A protein surface that sets charged side chains beside exposed hydrophobic ones poses two problems at once. A binder must cover the nonpolar atoms, yet repay any charge it strips of water with a salt bridge or hydrogen bond. Such a site, on ferrous iron transport protein A from unclassified Planctomycetaceae, was the target of a nanobody.

Target sequence: MSYTTGMELVPLCAMTAGETGLIREVDGTADFVKRLCEMGLSHGSEIQMLTPGTPCIVAVNHQRISLRGDDEMAIYVEILRPALKN

Starting nanobody: DVQLVESGGGLVQAGGSLGLSCAASGTTSKILKMGWYRQAPGKQREMVATSYRRGITEYADSAKGRFTISRDNAKNTVYLQMNSLKPEDTAVYYCNYILAPSPRIVDEYWGQGTQVTVSS

Backbone model:
Amino acid sequence: MSYTTGMELVPLCAMTAGETGLIREVDGTADFVKRLCEMGLSHGSEIQMLTPGTPCIVAVNHQRISLRGDDEMAIYVEILRPALKN
Amino acid sequence: DVQLVESGGGLVQAGGSLGLSCAASGTTSKILKMGWYRQAPGKQREMVATSYRRGITEYADSAKGRFTISRDNAKNTVYLQMNSLKPEDTAVYYCNYILAPSPRIVDEYWGQGTQVTVSS
Repeated sequence: MSYTTGMELVPLCAMTAGETGLIREVDGTADFVKRLCEMGLSHGSEIQMLTPGTPCIVAVNHQRISLRGDDEMAIYVEILRPALKN
Repeated sequence: DVQLVESGGGLVQAGGSLGLSCAASGTTSKILKMGWYRQAPGKQREMVATSYRRGITEYADSAKGRFTISRDNAKNTVYLQMNSLKPEDTAVYYCNYILAPSPRIVDEYWGQGTQVTVSS
């Protein structure tokens, strides 16, 4: 088993298919942030990457949502890692 | 180069208070997270308090009601006010910053640590 010291917080665009995480930050215009929050994409929400890409497809609250990540708008996710087996 | 400098640690009697600060230099990047972690001898490093953007904060159960995290974004400085200290709060306290130089890049930095010792 490999152990790497690294960042737990990644941009949404760096998630791979099947990864689950907690949304920690949503960056963008006030309107964009508000609209995402209304869809359940806010701090502490669980998100799963289904189809990586631009746009990507994610699962939040049992709904599939298509998101476009660009340089002006970013969602940052703390990846949920399985506990180390011991 | 990004540098984090903690200060404010020391020896205090149980029931007392200490304020920690951590200043970041060498960066103009957006700061996503500023936080305080601690590590007691023989134990794993644990989160104590975290400040995200837009005033969102999180605390470990052991810190709730006793510790307060705050930040001064103009100075790139995070603070931890620790009240009602207990011997079990004895540890090296580390500040942690998560930066976003761009929407696609996240960098993590740690301070060198400052010792907090709480005597009974």

All complexes were computed rather than measured, so every binding outcome was a prediction. Each mutant was built on and compared with the template, the best design up to that point. The nanobody's binding loops are called CDR1, CDR2 and CDR3, and residues belong to the nanobody unless assigned to the target.

## Mutant 1: Leu32, Glu58, Ala100

Arginine in place of Leu32 was modeled with tyrosines in place of Glu58 and Ala100, and the combination appeared to impair binding. In the template, Leu32 (CDR1) lay against target Leu9 and Tyr76, and Ala100 (CDR3) against that same tyrosine. Glu58 (CDR2) formed a salt bridge with target Arg24 and a hydrogen bond with target His43. The mutant could not be placed reliably, but tyrosine lacked the charge for that bridge.

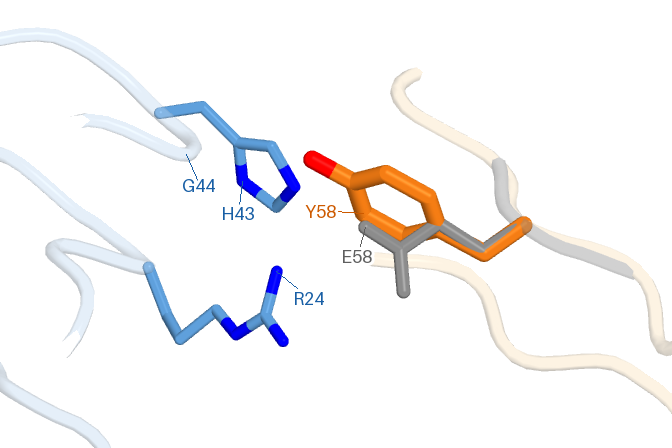
Tyrosine (orange) in place of Glu58 (gray), laid onto the template's pose beside target Arg24 and His43 (blue). These views use one predicted model apiece and draw its polar contacts as dashes; the description keeps to bonds found in a majority of the models.

## Mutant 2: Ile56, Arg104

According to the structural model, leucine in place of Ile56 with tyrosine in place of Arg104 decreased binding. Ile56 (CDR2) had rested on target His43, and Arg104 (CDR3) on target Cys13. The new contacts were uncertain, and either substitution could have been responsible.

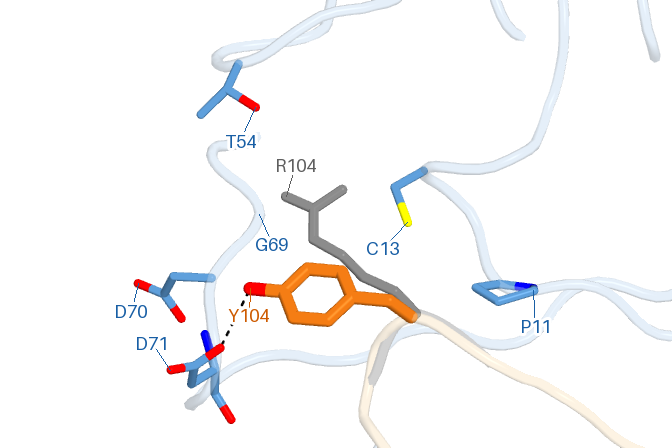
Tyrosine in place of Arg104, near target Pro11, Cys13, Asp70 and Asp71.

## Mutant 3: Glu58, Val106

With histidine in place of Glu58 and tyrosine in place of Val106, the target was predicted to be bound worse than by the template. Val106 (CDR3) had nestled against target Val10, Pro11 and Tyr76. Crowding there was plausible, as was loss of the Glu58 salt bridge, but no dependable structure distinguished them.

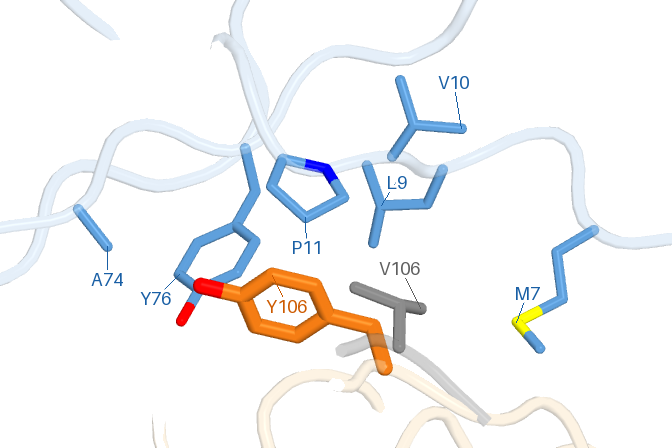
Tyrosine in place of Val106, laid onto the template's pose near target Val10, Pro11 and Tyr76.

## Mutant 4: Ser102, Ile105, Asp107

Once alanine stood in place of Ser102, phenylalanine in place of Ile105 and serine in place of Asp107, the target was expected to be held more weakly. These CDR3 residues had only grazed target Tyr76, Pro11 and Met7, respectively. Such marginal contacts did not explain the loss, and the new ones were unresolved.

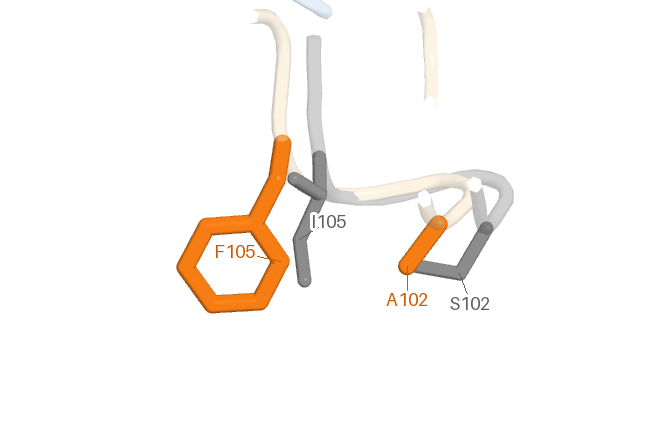
Phenylalanine in place of Ile105 and alanine in place of Ser102, with no target residue close enough to draw.

## Mutant 5: Arg104

Carrying only tyrosine in place of Arg104, the binder was impaired in predicted binding relative to the template. This half of mutant 2 therefore sufficed for a loss. Although the complex was poorly defined, arginine's charge or flexibility presumably suited the surroundings of target Cys13 better than a rigid ring did.

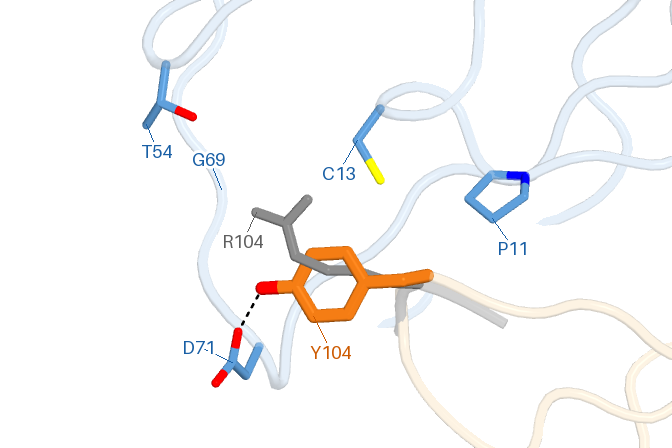
Tyrosine in place of Arg104, near target Pro11, Cys13 and Asp71.

## Mutant 6: Ala100, Pro103

What was modeled here was valine in place of Ala100 with glutamate in place of Pro103, and binding appeared roughly unaffected. The original CDR3 residues had touched target Tyr76 and Asp71, respectively. Neither seemed essential, though the mutant's position on the target remained doubtful. The template was kept.

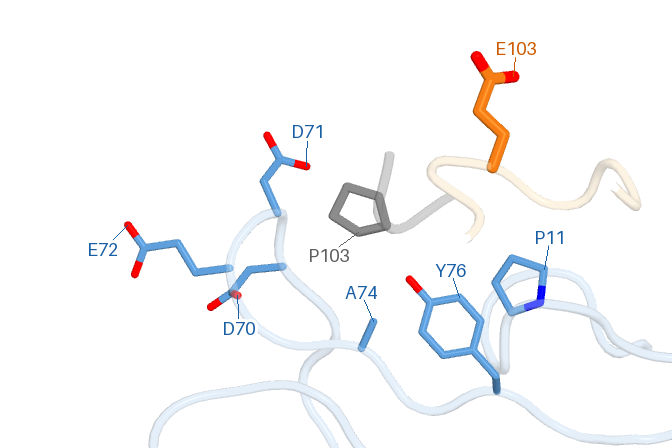
Glutamate in place of Pro103, laid onto the template's pose near target Asp70, Asp71 and Glu72.

## Mutant 7: Arg54

According to the model, asparagine in place of Arg54 left binding about the same. Arg54 (CDR2) had hydrogen-bonded to the backbone of target Val26, whereas asparagine bonded to target His43. Lys30 (CDR1) also stopped packing against target Asp27. One polar contact apparently compensated for another, and the substitution was not retained.

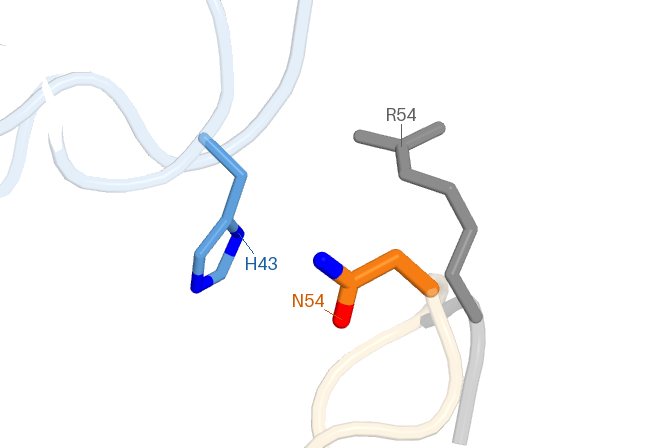
Asparagine in place of Arg54 beside target His43, with the template laid onto the new pose.

## Mutant 8: Arg53, Ile56, Val106

With tyrosines in place of Arg53 and Val106 and asparagine in place of Ile56, the target was predicted to be bound worse. Arg53 (CDR2) had formed a salt bridge with target Glu25. That charge was gone, as was the hydrophobic side chain against target His43. No reliable complex emerged, but tyrosine at 106 had now accompanied two losses.

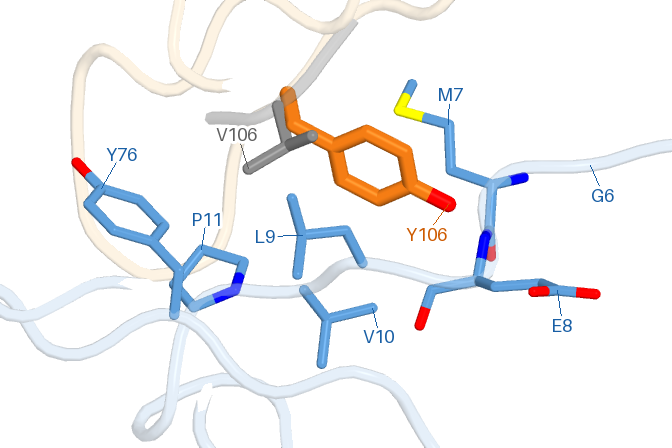
Tyrosine in place of Val106, laid onto the template's pose near target Leu9, Val10, Pro11 and Tyr76.

## Mutant 9: Lys30, Arg53

When threonine was put in place of Lys30 and asparagine in place of Arg53, the expected hold on the target weakened. The two basic residues had paired with target Asp27 and Glu25, respectively. Short, neutral replacements probably left this acidic patch without countercharges, although their positions could not be established.

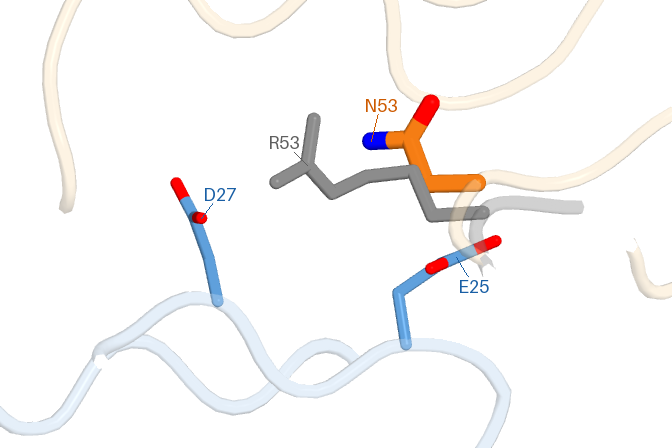
Asparagine in place of Arg53, near target Glu25 and Asp27.

## Mutant 10: Arg53, Arg54

Carrying tyrosine in place of Arg53 and glutamine in place of Arg54, the binder was essentially unchanged in predicted binding. Both new residues lay against target Glu25, and glutamine hydrogen-bonded to it. Lys30 took over the salt bridge to that glutamate, while Tyr52 gained a hydrogen bond to target Glu78. This rearrangement seemed to offset the missing arginines, and the template stayed.

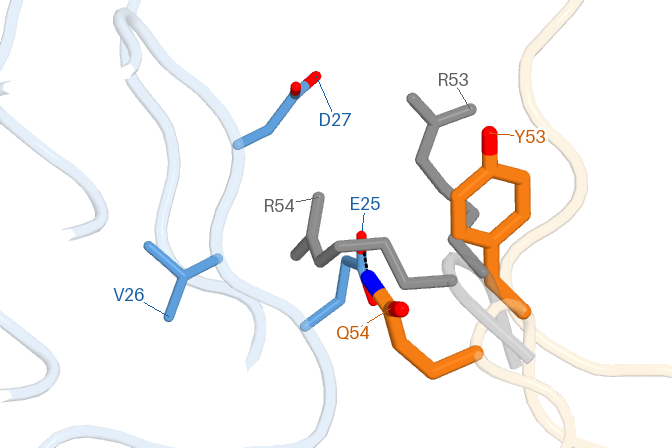
Tyrosine in place of Arg53 and glutamine in place of Arg54, near target Glu25, Val26 and Asp27.

## Mutant 11: Leu32, Glu58

Isoleucine in place of Leu32 was modeled with arginine in place of Glu58, and the pair appeared to impair binding. The geometry was uncertain, but charge reversal could have turned attraction to target Arg24 into repulsion. Altered branching against target Leu9 and Tyr76 may also have contributed.

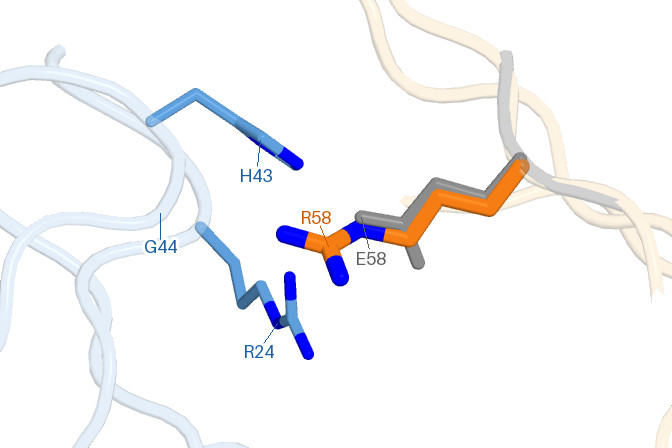
Arginine in place of Glu58, laid onto the template's pose beside target Arg24 and His43.

## Mutant 12: Arg54, Asp107

In the structural model, methionine in place of Arg54 with tryptophan in place of Asp107 decreased binding. Methionine's side chain could not donate a hydrogen bond to target Val26, and tryptophan added bulk where aspartate had merely brushed target Met7. Neither could be located with confidence or blamed alone.

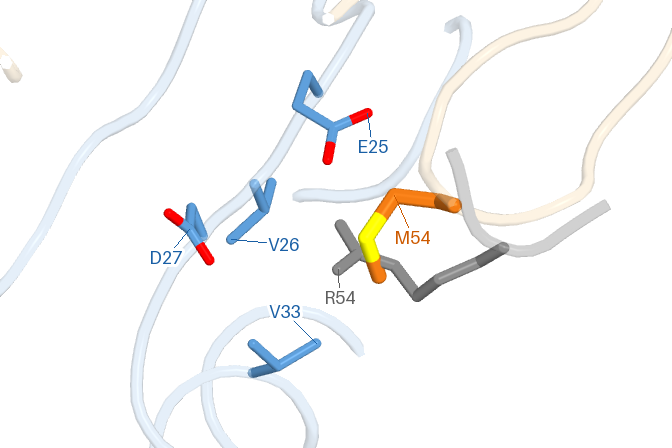
Methionine in place of Arg54, near target Glu25, Val26 and Asp27.

## Mutant 13: Tyr52

Following the introduction of glutamine in place of Tyr52, the target was predicted to be bound worse. This CDR2 ring had leaned on target Arg24 and His43, whose flat side chains are good partners for aromatics. The single substitution suggested that the ring mattered, though it yielded no trustworthy structure.

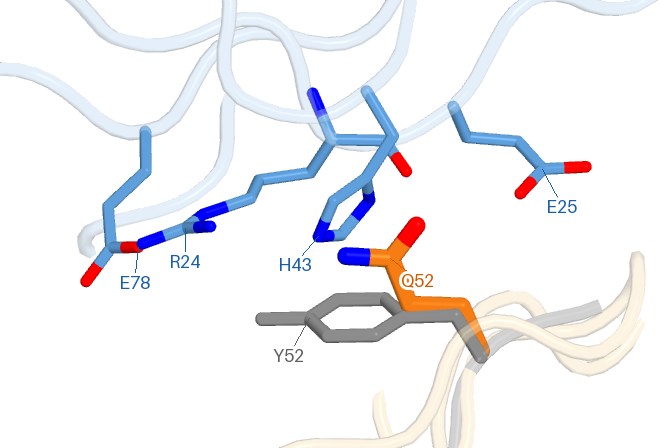
Glutamine in place of Tyr52, laid onto the template's pose near target Arg24 and His43.

## Mutant 14: Leu32, Tyr52, Arg53

Once phenylalanine stood in place of Leu32, proline in place of Tyr52 and leucine in place of Arg53, the target was expected to be held more weakly. The new interface was unresolved. Losing the ring against target Arg24 and His43 may have sufficed, as in mutant 13, and proline could also have distorted CDR2.

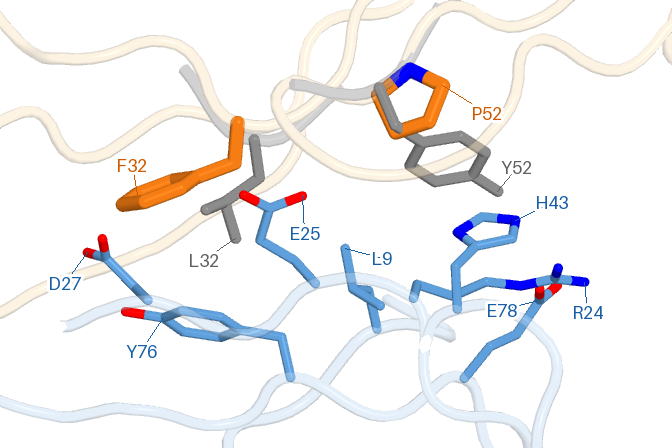
Phenylalanine in place of Leu32 and proline in place of Tyr52, laid onto the template's pose near target Leu9, Arg24, His43 and Tyr76.

## Mutant 15: Ile105, Glu108

Carrying glutamate in place of Ile105 and glycine in place of Glu108, the binder fell below the template in predicted binding. Ile105 had skimmed target Pro11, and Glu108 had rested on target Met7. Glycine may have removed that packing or loosened CDR3, but the complex was too uncertain to tell.

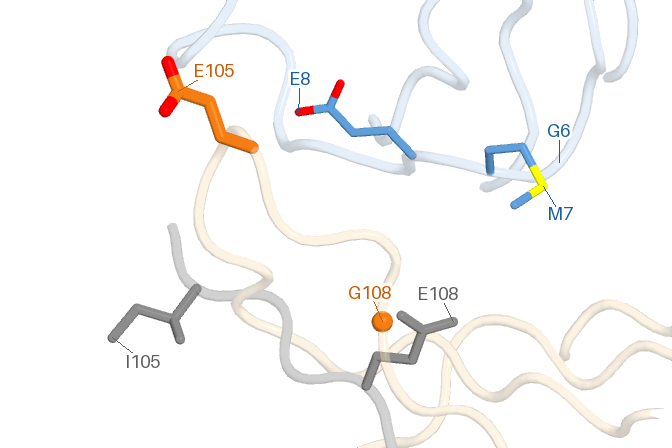
Glutamate in place of Ile105 and glycine in place of Glu108, with target Gly6, Met7 and Glu8.

## Mutant 16: Glu108

What was modeled here was arginine in place of Glu108, and it appeared to leave binding much the same. Whether arginine preserved the contact with target Met7 was unclear, but tolerance of charge reversal argued that the acid was dispensable. The template was unchanged.

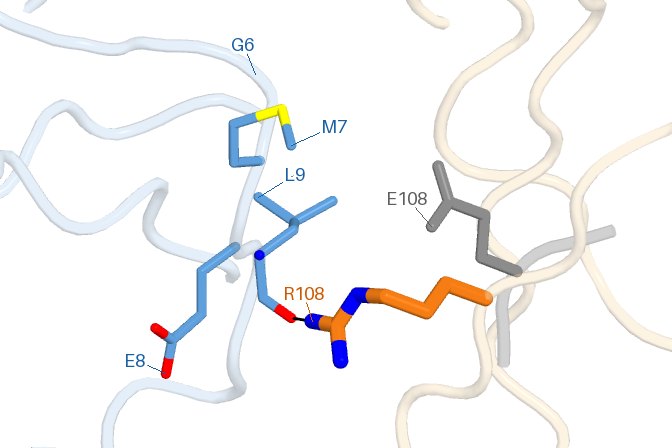
Arginine in place of Glu108, near target Met7, Glu8 and Leu9.

## Mutant 17: Ile98

According to the structural model, tryptophan in place of Ile98 increased binding. Isoleucine at this CDR3 position had reached only target Leu9, whereas the broad indole ring spanned target Met7, Glu8 and Leu9, probably burying more nonpolar surface. Framework Tyr37 also met target Met7, while target Glu78 gained a salt bridge from Lys33 and a hydrogen bond from Tyr52. This mutant became the template.

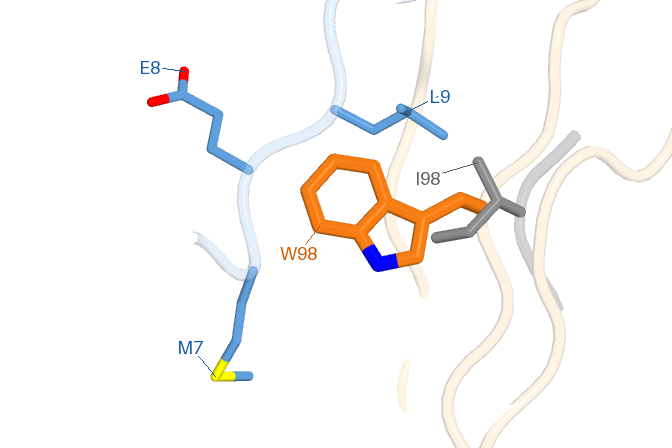
Tryptophan in place of Ile98, beside target Met7, Glu8 and Leu9.

## Mutant 18: Lys33, Ile105, Val106

With valine in place of Lys33, tyrosine in place of Ile105 and leucine in place of Val106, the target was predicted to be bound better than by the new template. Position 33 (CDR1) traded its salt bridge for packing against target Met7. Leu106 covered target Leu9, Val10, Pro11 and Tyr76, as valine had in this template, and Tyr105 made no lasting contact.

Tyr52 lost its bond to target Glu78 but reached target Met7 and Glu25. Tyr37 shifted from target Met7 to target Gly6, and Leu32 left target Leu9. A better hydrophobic fit was plausible, though no single substitution could be credited. All three were carried forward.

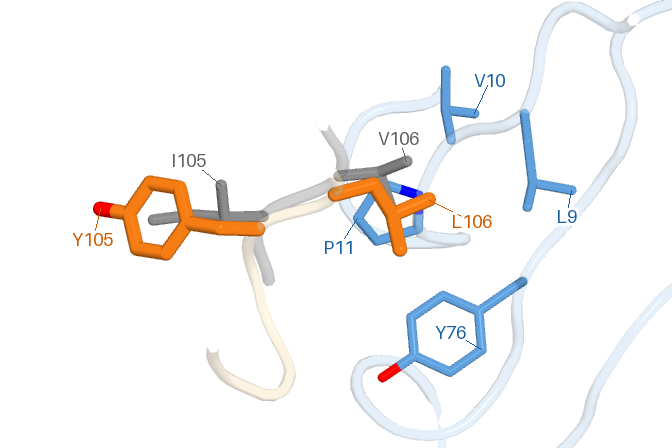
Leucine in place of Val106 and tyrosine in place of Ile105, with target Leu9, Val10, Pro11 and Tyr76.

## Mutant 19: Pro101, Glu108

When valine was put in place of Pro101 and asparagine in place of Glu108, the target was expected to be held more tightly. Pro101 had made no persistent contact, Glu108 by now scarcely reached target Met7, and neither replacement engaged the target steadily. Trp98 renewed its packing against target Glu8, perhaps through an adjustment of CDR3, but direct contacts did not explain the gain. Both substitutions were kept.

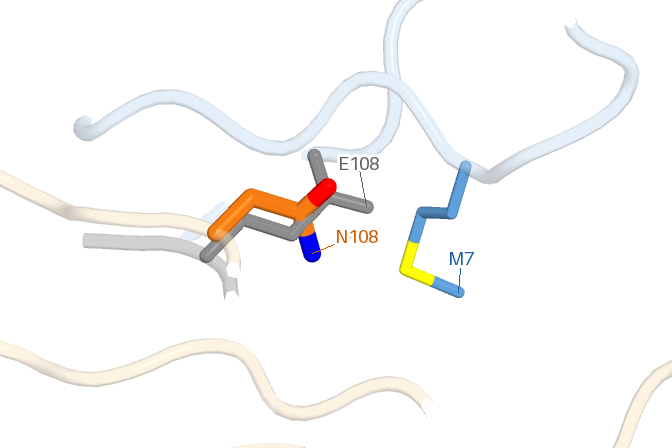
Asparagine in place of Glu108, near target Met7.

## The resulting interface

Mutant 19 was the best design overall, carrying Val33, Trp98, Val101, Tyr105, Leu106 and Asn108. Its predicted binding was far better than that of the starting nanobody, although the interface was modeled with only moderate confidence.

Final sequence: DVQLVESGGGLVQAGGSLGLSCAASGTTSKILVMGWYRQAPGKQREMVATSYRRGITEYADSAKGRFTISRDNAKNTVYLQMNSLKPEDTAVYYCNYWLAVSPRYLDNYWGQGTQVTVSS

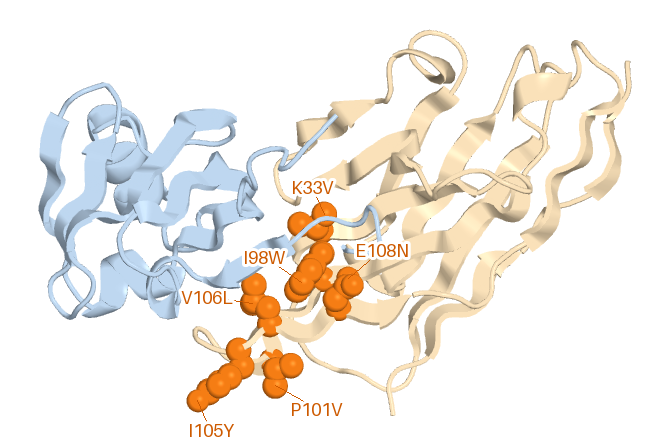
The whole final complex, with the target pale blue, the binder pale orange and side chains that differ from the start as orange spheres.

The predictions favored hydrophobic cover for the target stretch from Met7 to Pro11 and for target Tyr76. Tryptophan at 98 was the only gain shown in isolation. Aliphatic side chains at 32, 33 and 106 completed that cover, the latter two introduced within a combined mutant.

On the polar side, they favored an aromatic ring at 52 against target Arg24 and His43, an acid at 58 opposite that arginine, and isoleucine at 56 on the histidine. Target Glu25 and Asp27 appeared to need a nearby positive charge, with Lys30 sufficient when 53 was tyrosine. Position 54 accepted several hydrogen-bond donors, and arginine was preferred to tyrosine at 104, beside target Cys13.

The clearest choices to avoid were glutamine at 52 and tyrosine at 104, each of which lowered predicted binding alone. Removing the acid at 58, neutralizing both 30 and 53, and placing tyrosine at 106 were also disfavored, although these were tested only in combination.